Target, a co-chaperone DjlA N-terminal domain-containing protein from Eubacteriales: MFLNQLESGNKELFLKVCVLASLSNGVLAEQEKEMIQAYCREMDIAEHMPDCDNSIEEIVEKLAKSTTNTEKNIILLEILGMLKVDGSYDNYEKKFMENLAKGLQVKEGMLNKINILLDKYTAVYKEMYDTICE

Starting design, a 76-residue minibinder: GAIELAEELMRLSGKDWQAEQTQDLLNEYLEMKNSGEASEEEVEKEEKKFERYLRKWIKNQKKVNAKKEKEKKEKQ

This is the structural model for those sequences.
């Protein structure tokens, strides 16, 4: 339940980054919409689709100024998780995430650390699933 | 093709990080295509993927640019 730690003003900007991140993913508008609505519910805001008529650079610049380090790390974690949901994380998605991390001015290596943790989480979840299905 | 679309996206984006990222992706695509290590099928698959990426971002960038132009005219 990390997204509910975002300040209210940062919640909409986060959703805009989610939509723009999906442009780097070759995957489905419908799955993207469902995840964005789930994020709205987690953040305790009304379900909606953000208007993404701002440049990614403008949105990230605003987030960098308005977020704490913890919020920046939460944003990286949640967007990376969204991009990896279909089991792939290709070069287009990697480039987007690298630029996002740079624009948010997070610590060197934080994105890689988060990626490793997400892989460990997924492996543990798979093991639990396999165990209960024996 | 992919080269023309990448050049269009960089032109539309100007000097922001979208243009820099697009240039990096173009360079990587050309290196893969010219290396001789990938089959024609692999190159074609990657070209179609890159074109899809580029078309999505071009559409978004045109929307952004149109809004900025409208706002600029309304303030004059």
């Amino acid at each position: 339940m990390f997204l509910n730690q975002l300040e209210s003003g940062n919640k909409e900007l986060f959703l805009k980054v989610c939509v723009l991140a999906s442009l780097s993913n070759g995957v489905l508008a419908e799955q993207e919409k469902e995840m964005i609505q789930a994020y709205c519910r987690e953040m305790d805001i009304a379900e909606h689709m953000p208007d993404c008529d701002n440049s990614i650079e403008e949105i990230v610049e605003k987030l960098a100024k308005s977020t704490t380090n913890t919020e920046k790390n939460i944003i990286l974690l949640e967007i990376l998780g969204m991009l990896k949901v279909d089991g792939s994380y290709d070069n287009y998605e990697k480039k987007f995430m690298e630029n996002l991390a740079k624009g948010l001015q997070v610590k060197e290596g934080m994105l890689n650390k988060i990626n490793i943790l997400l892989d460990k989480y997924t492996a543990v979840y798979k093991e639990m699933y396999d165990t209960i299905c024996e | 093709g992919a080269i023309e679309l990448a050049e269009e996206l960089m032109r539309l984006s100007g000097k922001d990080w979208q243009a820099e990222q697009t240039q990096d992706l173009l360079n990587e695509y050309l290196e893969m295509k010219n290396s001789g290590e990938a089959s024609e099928e692999e190159v074609e698959k990657e070209e179609k993927k890159f074109e899809r990426y580029l078309r999505k971002w071009i559409k978004n960038q045109k929307k952004v640019n149109a809004k900025k132009e409208k706002e600029k005219k309304e303030k004059q």

The target's site combined a hydrophobic patch (Leu20, Leu23, Ile56, Phe96), an acidic stretch from Asp53 to Glu58, and a helix presenting Tyr92, Lys95 and Asn99. The binder met it mainly with its second and third helices. All structures and binding effects were computed with a model, not measured.

The first step, Leu25Ile + Val64Phe + Lys67Arg, gave a poorer predicted binder. Each position kept its partners, but the binder's Lys68 lost its salt bridge to target Glu58, a possible cause.

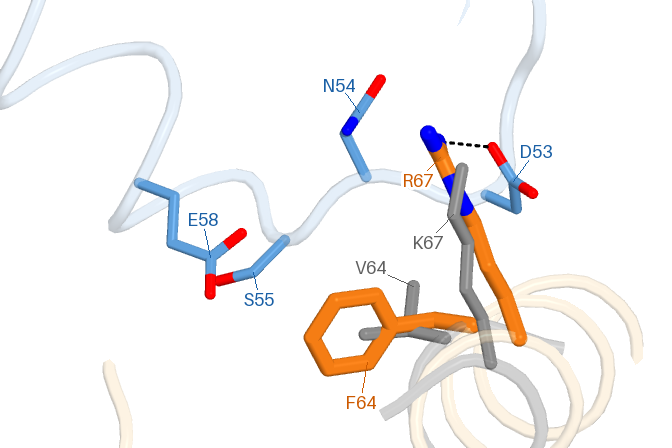
Val64Phe + Lys67Arg near target Asp53, Ser55 and Glu58, with old side chains gray, new ones orange and target residues blue. These views use one predicted model apiece and draw its polar contacts as dashes; a bond that most other predictions lack is treated as absent in the text.

Gln21Phe + Asp24Asn + Val64Ala, also made on the starting design, was predicted to weaken binding greatly. In helix 2, phenylalanine reached target Phe96 but could not keep glutamine's hydrogen bond to target Asn99. In helix 3, the smaller alanine lost touch with target Asp53.

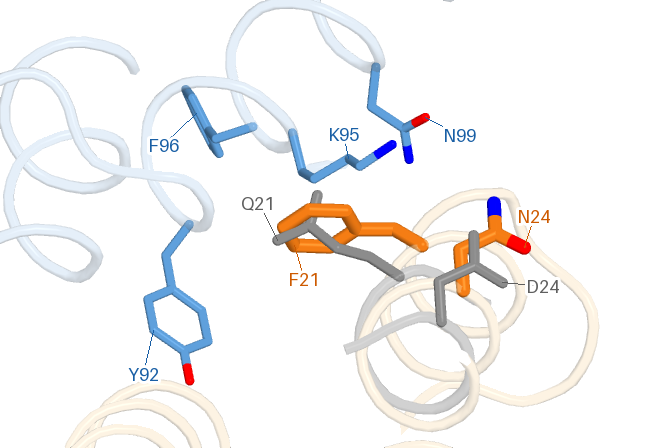
Gln21Phe + Asp24Asn beside target Lys95, Phe96 and Asn99.

Asp24Asn + Lys68Arg left predicted binding about level. Arginine kept the salt bridge to target Glu58 and added a hydrogen bond to target Ser55, while position 24 lost a marginal contact with target Lys95.

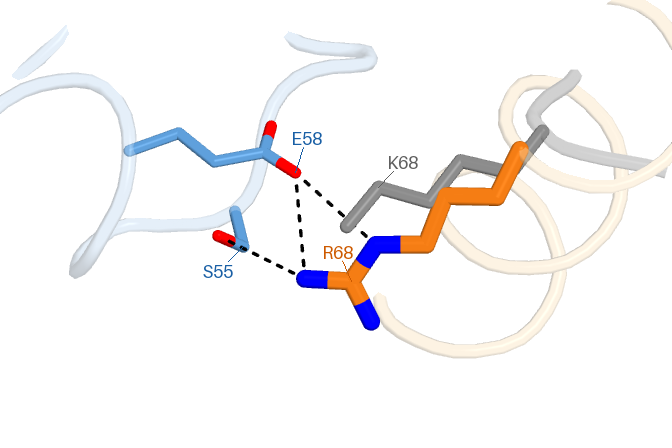
Lys68Arg with target Ser55 and Glu58.

Phe50Val + Asn60Val + Lys67Arg was expected to hurt. Removing the ring at position 50 left little contact with target Tyr92, a plausible cost. The binder's Val60 lay against target Leu20 instead of Leu23, and its Arg67 paired with target Glu58 instead of Asp53.

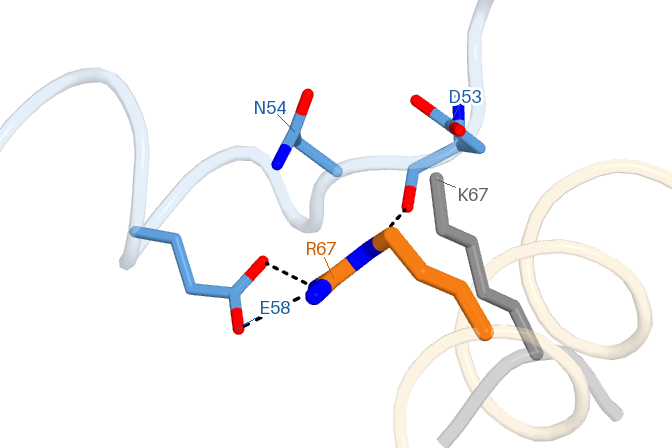
Lys67Arg with target Asp53, Asn54 and Glu58.

Lys56Val + Trp57Phe + Asn60Trp made little predicted difference. The smaller ring at 57 lost target Leu20 and Phe96, while the new tryptophan covered target Leu20, Cys52, Ser55 and Ile56, perhaps compensating.

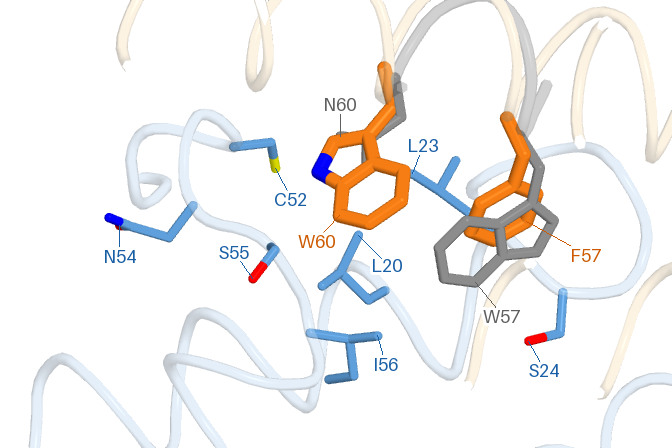
Trp57Phe + Asn60Trp among target Leu20, Leu23, Cys52 and Ile56.

Lys49Arg + Asn60His gave a better predicted binder and became the running best. In helix 3, Arg49 kept lysine's salt bridge to target Asp90 while reaching target Gly26 and hydrogen-bonding to the backbone of target Ser24. Where asparagine had only rested against target Leu23, histidine added target Leu20 and hydrogen bonds to the target backbone at Cys52 and Asn54. Both new side chains carry flat polar groups that can pack and hydrogen-bond at once, which may suit these exposed stretches of backbone. Neither mutation was tested alone.

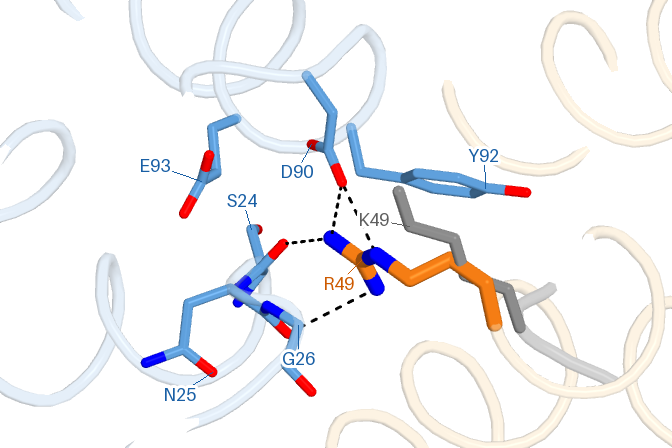
Lys49Arg among target Ser24, Gly26, Asp90 and Tyr92.

On this new background, Gln21Met + Lys68Leu was predicted to be roughly neutral. The hydrogen bond to target Asn99 and the salt bridge to target Glu58 both disappeared, suggesting that neither was essential.

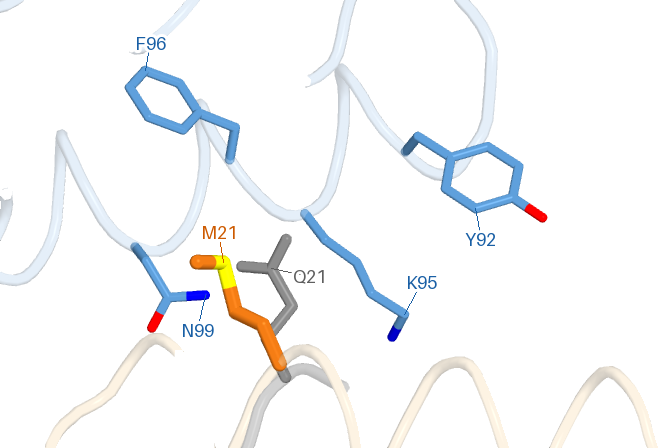
Gln21Met beside target Lys95 and Asn99.

Predicted binding hardly moved with Gln21Asn + Glu46Gln + Lys67Glu. The shorter amide at 21 still bonded to target Asn99. The binder's Glu67 put a like charge beside target Asp53, possibly offset by a new salt bridge from its Lys63 to target Asp51.

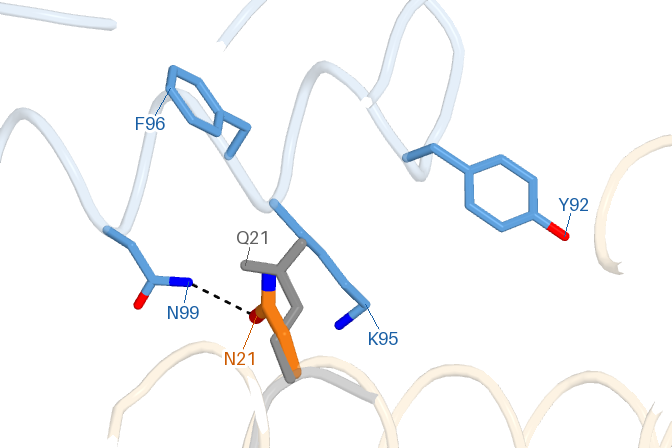
Gln21Asn beside target Lys95 and Asn99.

Gln21Phe + Leu25Ala + Val64Leu produced a much poorer predicted binder. Phenylalanine again lost the bond to target Asn99, and alanine gave up most of the packing against target Tyr92 and Lys95. The binder's Leu64 kept valine's partners, but its Arg49, Trp57 and His60 all lost hydrogen bonding, hinting at a wider shift in fit.

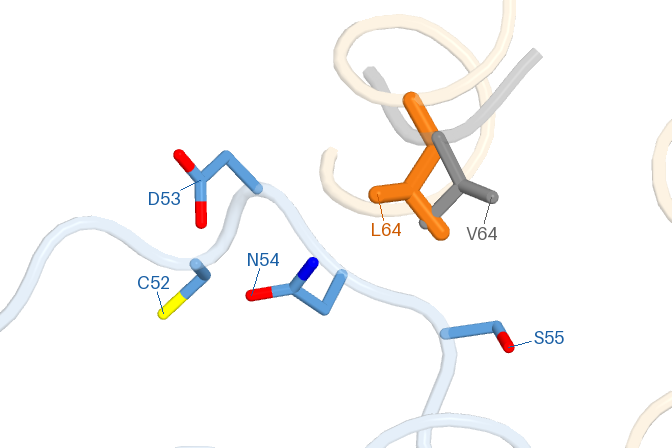
Val64Leu against target Asp53, Asn54 and Ser55.

Trp57Gln + Glu74Ala was expected neither to help nor to hurt. Glutamine traded tryptophan's broad contact with the hydrophobic patch for a hydrogen bond to the backbone of target Leu23, and position 74 stayed clear of the target. The large ring apparently mattered less than its contacts implied.

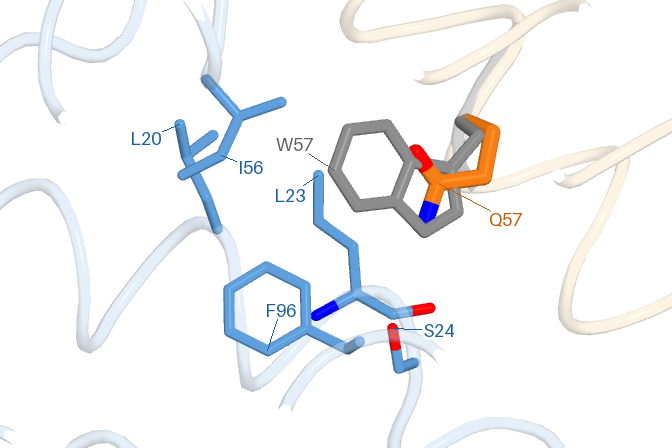
Trp57Gln facing target Leu20, Leu23, Ile56 and Phe96.

With Glu46Asp + Phe50Leu, predicted binding stayed much the same. The shorter acid lost its hydrogen bond to target Tyr92, but leucine still lay against that ring, so position 50 did not seem to require an aromatic.

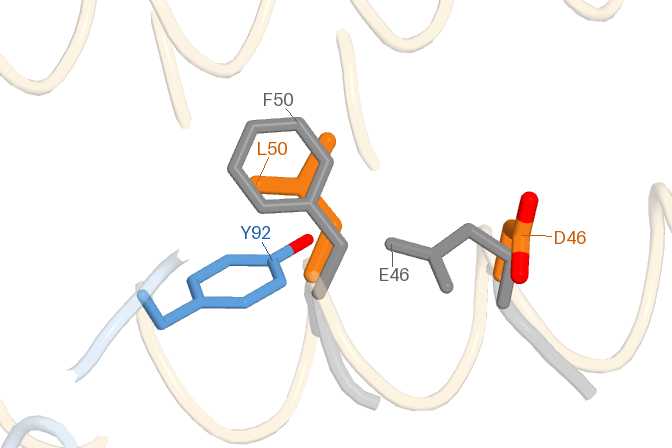
Glu46Asp + Phe50Leu around target Tyr92.

Glu46Thr + Val64Met + Lys68Asp was expected to hurt badly. Threonine lost the hydrogen bond to target Tyr92, and the charge reversal at 68 broke the salt bridge to target Glu58. Methionine kept valine's partners, yet the binder's His60 lost its bonds to the target backbone. Since earlier steps had tolerated similar losses at 46 and 68, the disturbance at 60 may have mattered more.

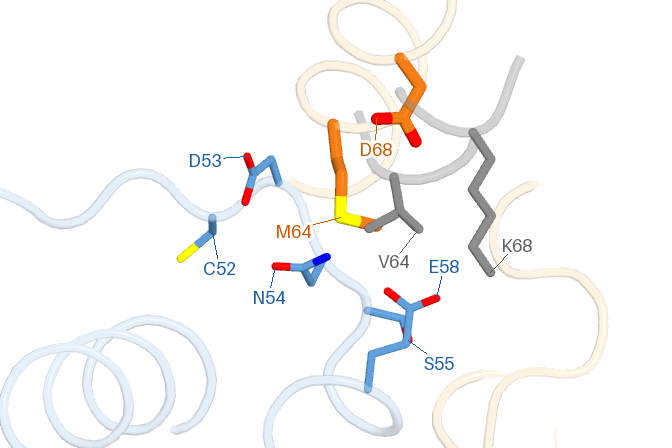
Val64Met + Lys68Asp along target Cys52 to Ser55 and Glu58.

Glu28Met + Phe50Tyr + Arg52Ile had no clear effect on predicted binding. Methionine gave up polar bonds to target Asn91 and Lys95, and isoleucine lost the bond to the backbone of target Gly26. Tyrosine still met target Tyr92, and the binder's Asp24 paired with target Lys95, perhaps standing in for the lost glutamate.

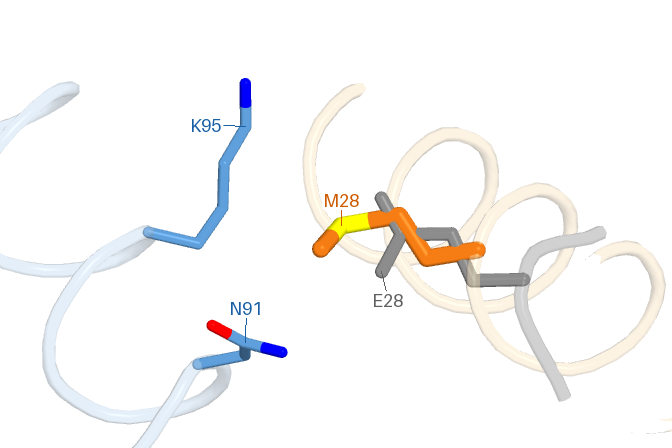
Glu28Met with target Asn91 and Lys95.

Asp24Ser + Arg49Glu + Phe50Trp was predicted to weaken binding sharply. Serine bonded to target Lys95 and tryptophan stayed on target Tyr92, but glutamate kept none of arginine's contacts. Repulsion from target Asp90 was a likely contributor.

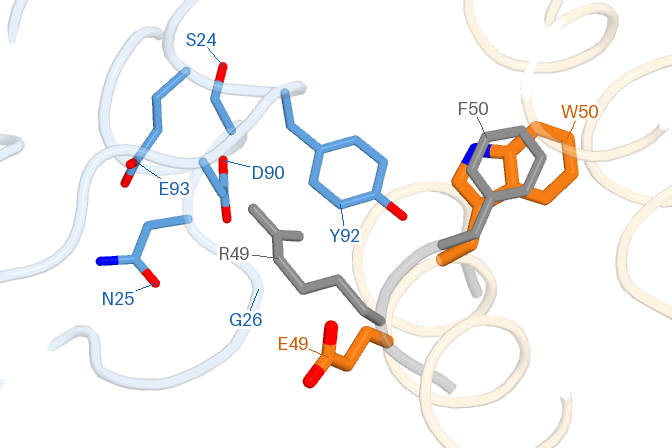
Arg49Glu + Phe50Trp near target Ser24, Asp90 and Tyr92.

The next step, Glu46Gln + Phe50Asn + His60Trp, yielded a far poorer predicted binder. Both amides hydrogen-bonded to target Tyr92, but the packing against it was gone. Tryptophan touched more of the target than histidine had, yet lost the backbone bond to target Asn54. Either loss could have contributed.

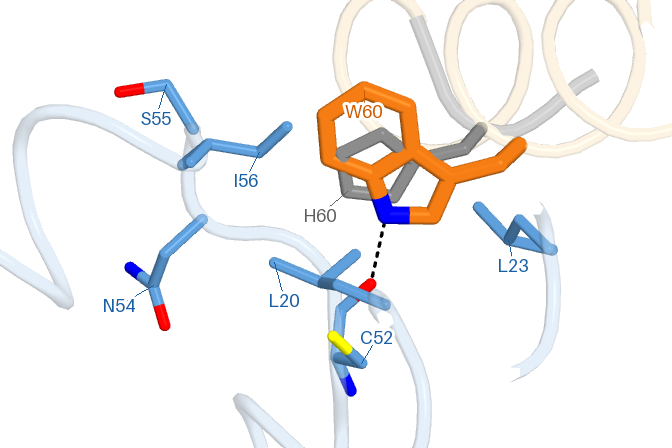
His60Trp among target Leu20, Leu23, Cys52 and Asn54.

Arg49Thr + Trp57Met was expected to hurt. Short, neutral threonine retained target Tyr92 but lost target Asp90, Ser24 and Gly26, while methionine held only target Leu23. As the tryptophan had been replaceable before, losing arginine was the likelier cause.

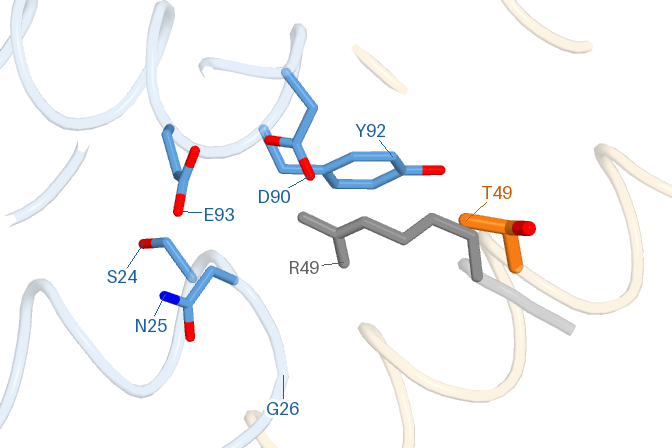
Arg49Thr near target Ser24, Gly26, Asp90 and Tyr92.

Trp17Glu + Leu25Glu + Lys63Met left predicted binding essentially unchanged. The glutamates shed helix 2 packing against target Ile56, Asn99, Tyr92 and Lys95, and the one at 17 sat near the like charge of target Glu57. Methionine settled against target Cys52 and Asp53, but the contacts did not readily explain such tolerance.

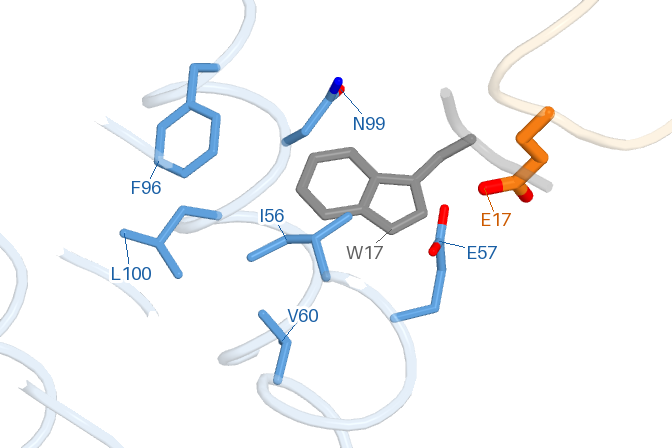
Trp17Glu facing target Ile56, Glu57 and Asn99.

Asp24Glu + Trp57Gln + Lys68Arg was predicted to strengthen binding and became the running best. The longer acid formed a salt bridge with target Lys95, which aspartate had only grazed. Arginine again bonded to target Ser55 while holding target Glu58, and glutamine largely withdrew from the hydrophobic patch. Trp57Gln and Lys68Arg had each appeared in neutral steps, but no variant separated Asp24Glu from a combined effect.

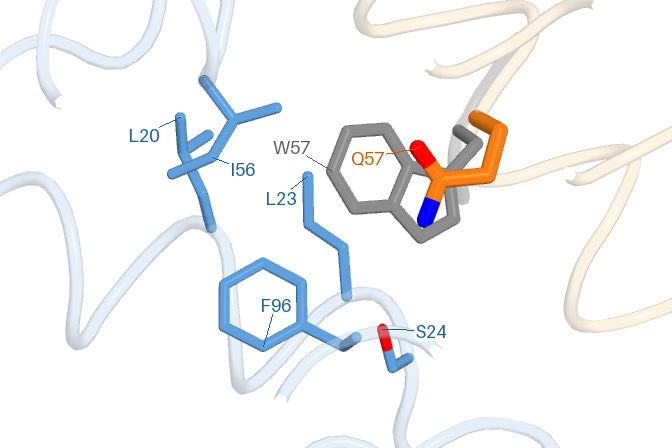
Trp57Gln facing target Leu20, Leu23, Ser24 and Phe96.

The best design overall, a far better predicted binder than the start with a confidently modelled interface, carried Asp24Glu + Lys49Arg + Trp57Gln + Asn60His + Lys68Arg: GAIELAEELMRLSGKDWQAEQTQELLNEYLEMKNSGEASEEEVEKEEKRFERYLRKQIKHQKKVNAKREKEKKEKQ

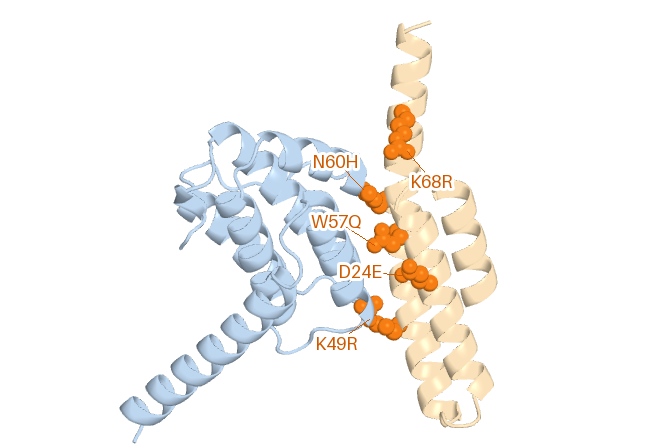
The final complex, with the target pale blue, the binder pale orange and the mutated side chains as orange spheres.

The predictions favored a binder that reached the target's backbone and complemented its charges. The interface appeared to rest on binder Arg49, spanning target Asp90 and Ser24, and binder His60, bonding to target Cys52 and Asn54. Glutamate at 24 for target Lys95 and arginine at 68 for target Ser55 and Glu58 were favored in combination with glutamine at 57. Position 50 seemed to need a sizeable hydrophobic side chain against target Tyr92, whereas the tryptophans at 17 and 57 were replaceable.

The predictions argued against acidic or short residues at binder position 49, valine or asparagine at 50, phenylalanine at 21 and tryptophan in place of His60. Every step that replaced the binder's Val64 also fared worse. Because the mutations always came in groups, each of these preferences remained an inference.